User: The target is a PqqD family protein from Sphingomonas: MPDDNPDDVIVARGGSLMEAQTGHEMVGLQIESGVCFGFNRTAYRIWQLVEQPISLERLCRVLSDEFAVDPSVCLLDVHALIDELARDGLVILSCRS
The starting antibody Fv, numbered sequentially along each chain, is: VH: QVQLQESGAEVMKPGASVKISCKATGYTITEAHMEWVKQRPGHGLEWIGEINPRNGFIYYNEKFKGKATFTADTSSNTAYMQLSSLTSEDSAVYYCARVTREDSYWGQGTTLTVSS VL: DIELTQSPATLSVTPGDSVSLSCRASQSVQVNLHWYQQKSHESPRLLIKYVSKPLSGIPSRFSGSGSGTDFTLSINSVETEDFGMYFCQQSKLGLRTFGGGTKLEIK

Advisor: The structures here are computed, and every verdict on binding comes from assessing those modelled interfaces rather than from measurement.

User: Would heavy V99T + light Y50L be expected to disrupt binding to the target?

Advisor: Yes, predicted binding is severely disrupted. Heavy V99 in CDR-H3 only grazes target R87, while light Y50 in CDR-L2 rests against H79 and A80 on a target helix. Threonine adds polarity at the first site, and leucine removes a broad ring at the second. The variant has no reliable placement on the target, and this design alone cannot say which substitution is responsible.

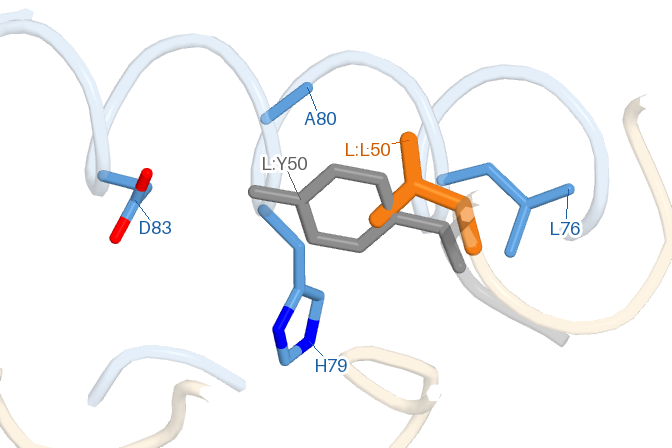
Light Y50L is overlaid on the parent's pose by target L76, H79, A80 and D83, with the old side chain gray, the new one orange and the target blue. Throughout, dashed lines are the polar contacts of just the one model drawn; the discussion ignores those that don't recur across predictions.

User: Is the heavy H33Y variant predicted to be a stronger binder than the parent sequence?

Advisor: No, far weaker in the prediction. Heavy H33 in CDR-H1 lies against target R87 and hydrogen bonds to its backbone and to target D88. With tyrosine, the antibody docks differently, and the new residue hydrogen bonds to target E57 and leans on target R61. The larger ring may be hard to accommodate in this parent, although the contacts do not establish that.

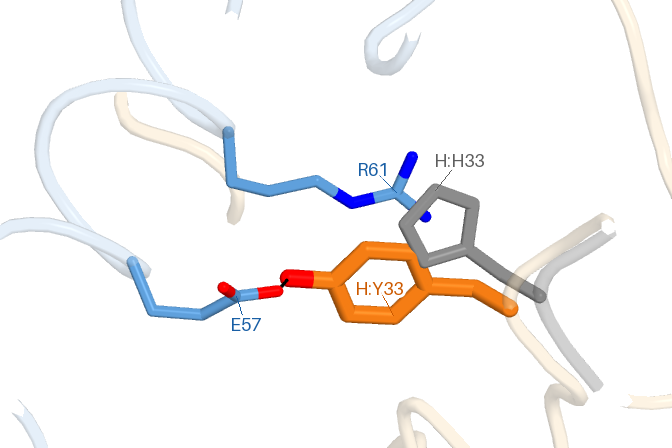
Heavy H33Y is shown near target E57 and R61, with the old binder overlaid on the new pose.

User: Is light Y50L by itself bad news for predicted binding?

Advisor: Yes, predicted binding suffers badly. The tyrosine's contact with target H79 and A80 gives way to an uncertain pose, which suggests that leucine cannot replace a flat aromatic surface against this helix. This substitution is enough to account for the first design's loss, leaving the effect of heavy V99T unknown.

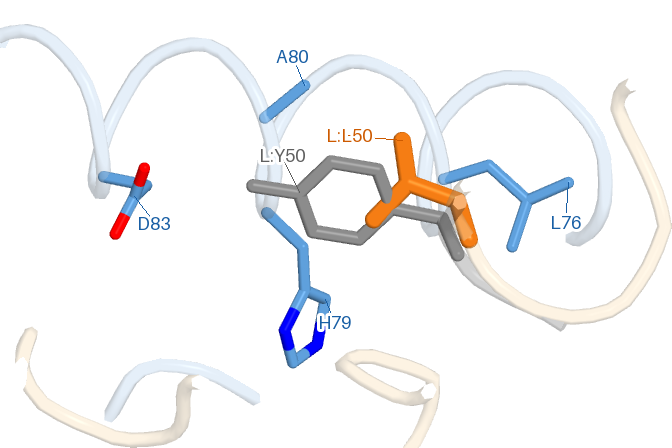
Light Y50L is superimposed on the parent's pose beside target L76, H79, A80 and D83.

User: How does heavy E35L + light G94S stack up against the parent sequence?

Advisor: Far behind it on predicted binding. Heavy E35 in CDR-H1 forms a salt bridge with target R87, and light G94 in CDR-L3 just brushes target L93. The variant settles into no convincing pose. Taking an acidic partner away from the arginine is a plausible cause, but the serine's effect is not separated from it.

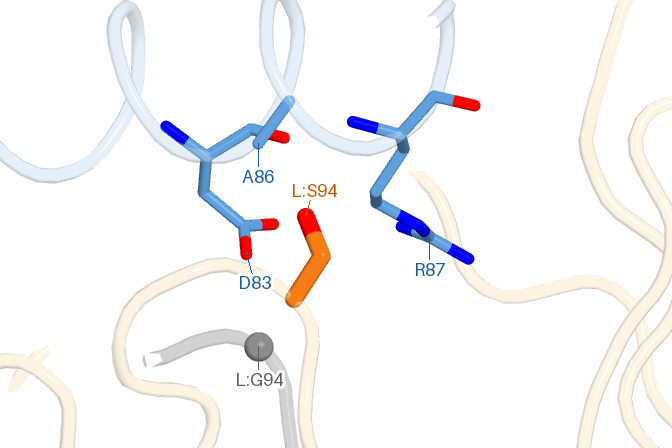
Light G94S is overlaid on the parent's pose near target D83, A86 and R87.

User: Is predicted binding diminished in the heavy H33N variant?

Advisor: Yes, greatly diminished in the model. Asparagine can hydrogen bond, but it is smaller than histidine and has no ring to lay against target R87. With no dependable pose, there is no sign that it keeps the bonds to the target's R87 backbone and D88. Polarity alone seems insufficient here.

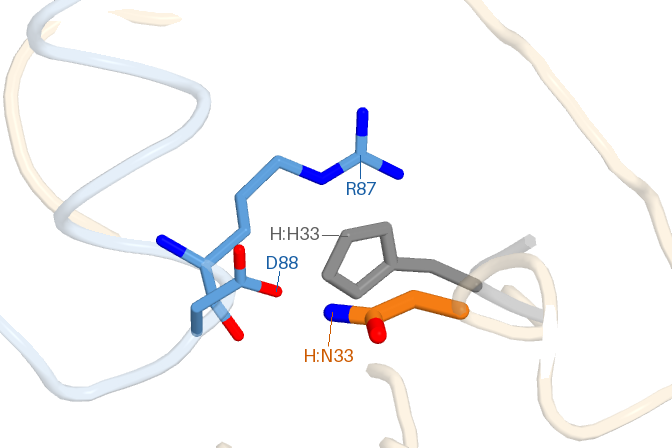
Heavy H33N is placed on the parent's pose next to target R87 and D88.

User: Would heavy N55S be expected to disrupt binding?

Advisor: Yes, predicted binding drops sharply. Heavy N55 in CDR-H2 hydrogen bonds to target Q30 and the backbone of target D88, while nestling against V35 and F37 on a target strand. The serine variant cannot be placed with confidence. Its short hydroxyl side chain probably cannot span the partners that the amide reaches.

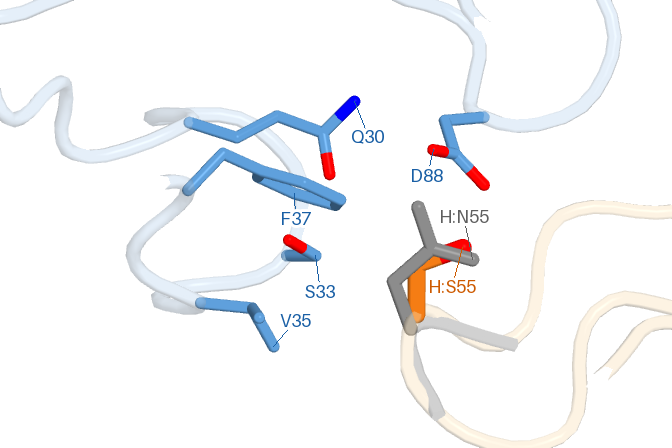
Heavy N55S is overlaid on the parent's pose among target Q30, S33, V35, F37 and D88.

User: Does light K53E + light R96Y give a stronger predicted binder than the parent sequence?

Advisor: No, a much weaker one by prediction. Light K53 in CDR-L2 touches target L76 and forms a salt bridge with target D77, while light R96 in CDR-L3 forms one with target D83. In the variant the antibody sits differently, with light E53 making no lasting contact and light Y96 only skimming target R58. Both substitutions remove positive charge facing an acidic helix, a likely problem, though their shares are unresolved.

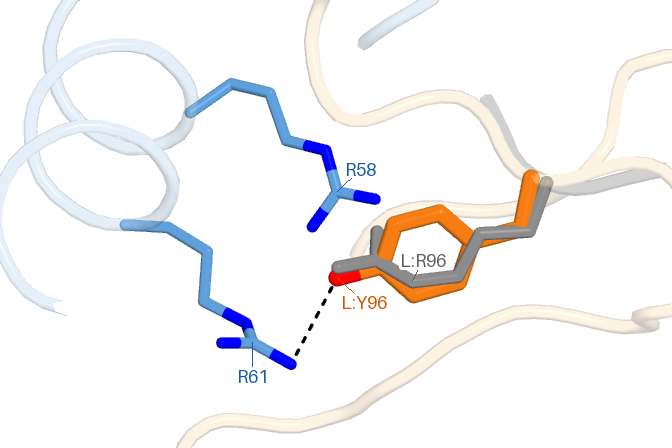
Light R96Y is shown near target R58 and R61, with the old binder superimposed on the new pose.

User: Is light S28D bad news for binding in the model?

Advisor: Yes, modelled binding suffers heavily. Light S28 in CDR-L1 sits against D7, in an acidic loop near the target's N-terminus. The aspartate variant has no trustworthy pose. Repulsion between neighbouring carboxylates is a reasonable explanation.

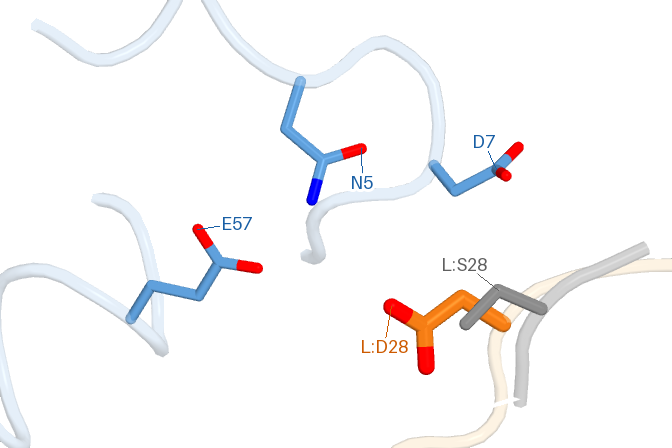
Light S28D is overlaid on the parent's pose near target N5, D7 and E57.

User: How does heavy F57Y + light S52L compare with the parent sequence?

Advisor: It comes out ahead on predicted binding. Heavy F57 in CDR-H2 contacts target Q30 and G89, whereas tyrosine lies along target R87, D88 and G89. Light S52 in CDR-L2 hardly reaches target L76, but leucine makes a proper hydrophobic contact with it. Either change in packing could help, and neither is tested alone. Both substitutions carry forward into the new parent sequence.

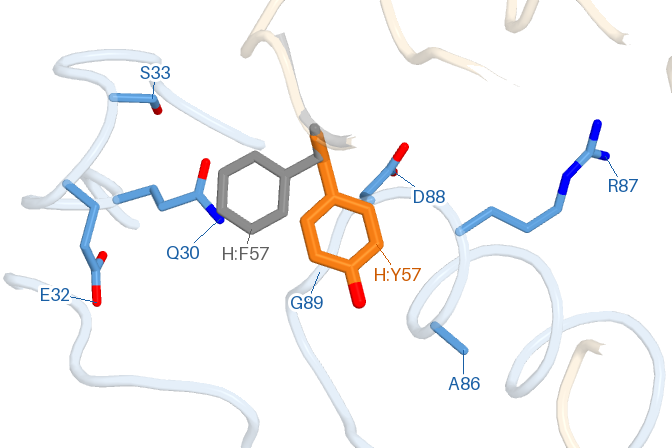
Heavy F57Y is shown with target Q30, E32, S33, A86, R87, D88 and G89.

User: Is predicted binding diminished by light R96Y alone?

Advisor: Yes, the predicted loss is large. Light R96 sits close to the like charge of target R87, so a neutral residue could in principle ease repulsion. But tyrosine also gives up the salt bridge to target D83, and no clear pose emerges. The bridge appears to be worth more than that relief, though the ring may also fit poorly.

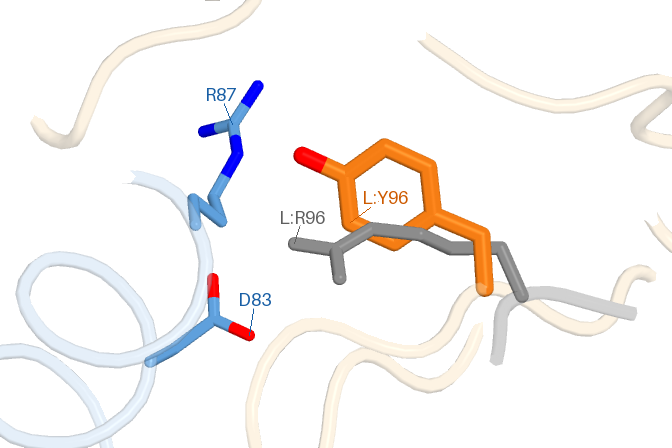
Light R96Y is laid over the parent's pose beside target D83 and R87.

User: Would heavy N52G be expected to disrupt binding?

Advisor: Yes, it is computed to disrupt binding severely. Heavy N52 in CDR-H2 hydrogen bonds to target D88, and the glycine variant has no well-defined position on the target. Glycine removes the bonding side chain and may also loosen the loop that carries heavy R54, N55 and Y57.

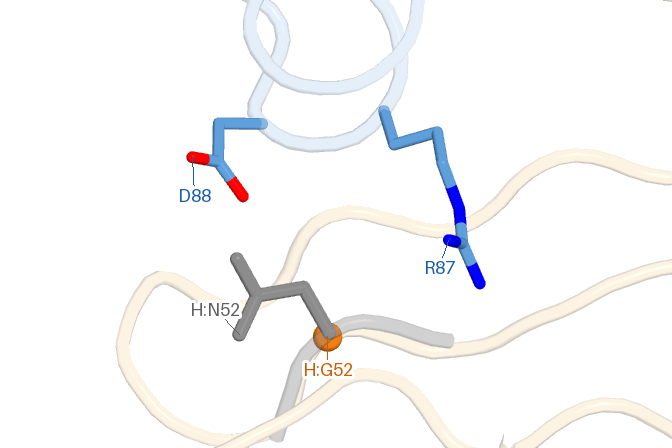
Heavy N52G is overlaid on the parent's pose by target R87 and D88.

User: Is the light N32F variant a stronger predicted binder than the parent sequence?

Advisor: No, it is predicted to be weaker. Light N32 in CDR-L1 hydrogen bonds to target H79, whereas phenylalanine presses against target L56 and H79 without that bond. Nearby, light Y50 gains a hydrogen bond to target D83, but light Q30 loses its contact with target H79. The added contacts apparently do not make up for disturbing the arrangement around the histidine.

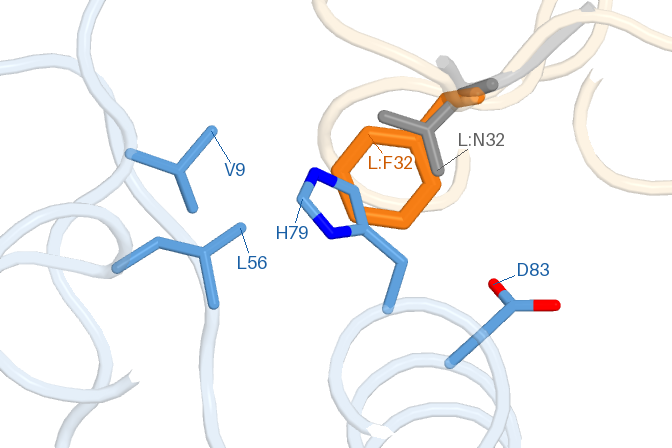
Light N32F is shown among target V9, L56, H79 and D83.

User: Is light G94M bad news for predicted binding?

Advisor: No, good news: predicted binding rises. In the current parent, light G94 makes only glancing contact with target D83 and L93. Methionine reaches target A86 and R87, and its flexible, nonpolar side chain probably fills space that glycine leaves empty. The earlier serine here came with heavy E35L, so it is no clean comparison. Light G94M joins the parent sequence.

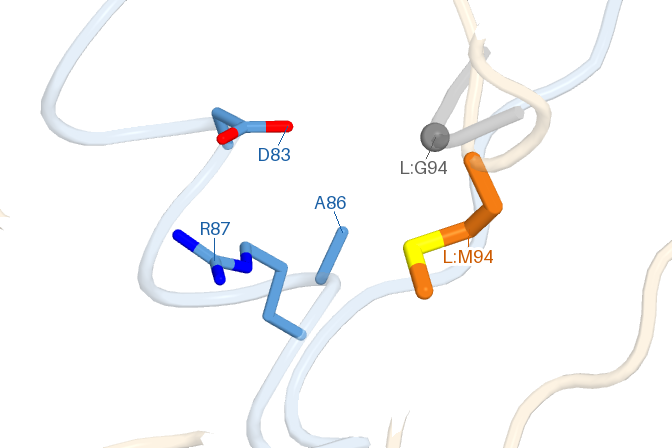
Light G94M is shown beside target D83, A86 and R87.

User: How does heavy H33Y stack up against this parent sequence?

Advisor: Roughly level on predicted binding. Like histidine, tyrosine now lies against target R87 and hydrogen bonds to target D88. It also touches that aspartate more broadly, and its backbone partner is target E84 instead of R87. The same substitution fares far worse in the starting sequence, so its effect seems to depend on the surrounding residues, though which of the intervening changes matters is unclear. With no gain, the parent keeps histidine.

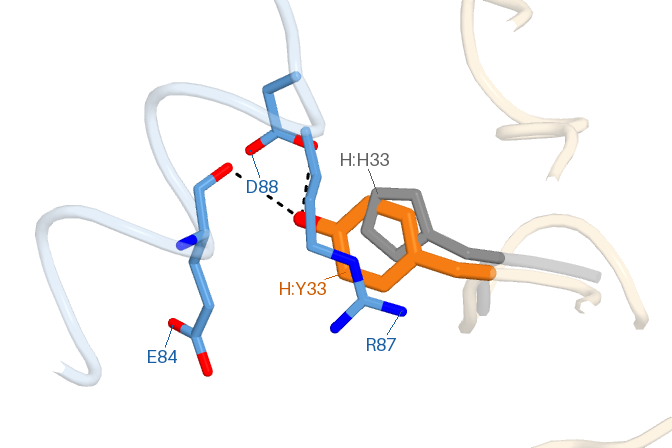
Heavy H33Y is shown with target E84, R87 and D88.

User: Is predicted binding diminished in the heavy N55I + light K53L variant?

Advisor: Yes, steeply diminished in the prediction, with no reliable pose. Isoleucine might suit target V35 and F37, but its side chain cannot make the asparagine's hydrogen bonds to target Q30 and the D88 backbone. Likewise, leucine could touch target L76 but cannot pair with target D77. Lost polar interactions are a plausible cause, without either substitution being singled out.

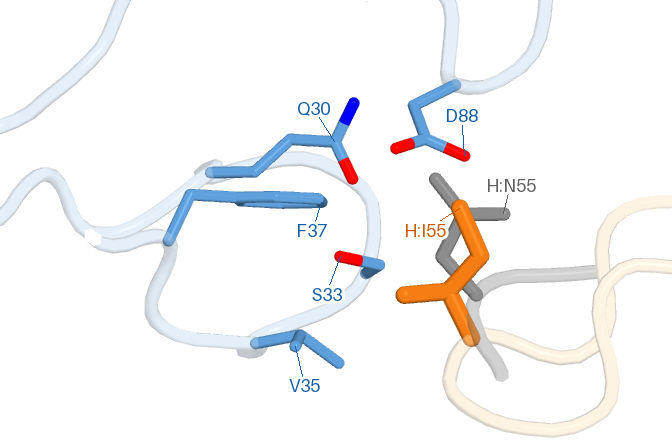
Heavy N55I is shown near target Q30, S33, V35, F37 and D88.

User: Would light K92E be expected to disrupt binding?

Advisor: Yes, modelled binding is badly disrupted. Light K92 in CDR-L3 hydrogen bonds to the backbone of target D7 and rests on target V9. The glutamate variant cannot be docked with any certainty. It lacks lysine's donor group and, like light S28D, brings negative charge to an acidic loop, which probably repels it.

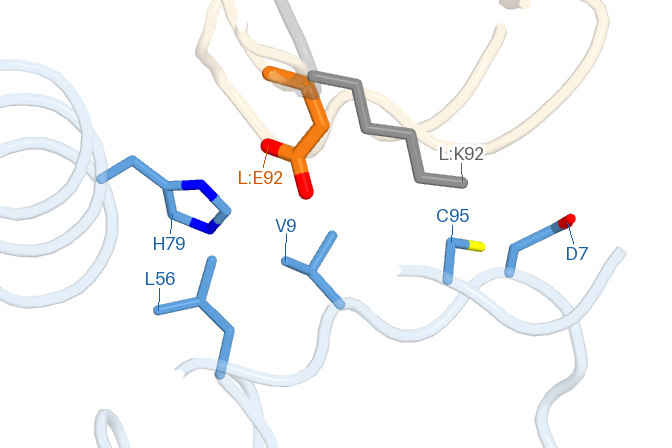
Light K92E is overlaid on the parent's pose near target D7, V9, L56, H79 and C95.

User: Which design comes out best overall?

Advisor: The one carrying heavy F57Y + light S52L + light G94M. It has a confidently modelled interface and is predicted to bind far better than the start.

Its sequence is: VH: QVQLQESGAEVMKPGASVKISCKATGYTITEAHMEWVKQRPGHGLEWIGEINPRNGYIYYNEKFKGKATFTADTSSNTAYMQLSSLTSEDSAVYYCARVTREDSYWGQGTTLTVSS VL: DIELTQSPATLSVTPGDSVSLSCRASQSVQVNLHWYQQKSHESPRLLIKYVLKPLSGIPSRFSGSGSGTDFTLSINSVETEDFGMYFCQQSKLMLRTFGGGTKLEIK

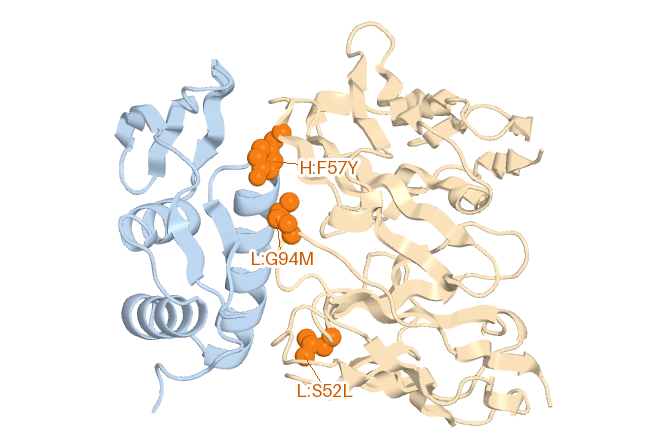
The final complex shows the target in pale blue, the binder in pale orange and the side chains that differ from the start as orange spheres.

User: What does this target want from a binder?

Advisor: The predictions favor a polar network around target R87 and D88. Acidic heavy E35 and E50 pair with the arginine, heavy N52 and N55 supply amide hydrogen bonds, and heavy position 33 offers a ring that can also hydrogen bond. Histidine serves there throughout, while tyrosine matches it only in the later parent.

Along the target helix from L76 to E84, they favor an aromatic at light Y50, a small polar partner for target H79 at light N32, and positive charges at light K53 and R96 facing target D77 and D83. The predicted gains come from building packing around this network, with methionine at light 94 against target A86 and R87, and with heavy Y57 and light L52 as a pair.

The predictions argue against acidic residues at light 28 and 92 near target D7, against shrinking heavy H33, N52, N55 or light Y50, and against trading established hydrogen bonds or salt bridges for hydrophobic bulk.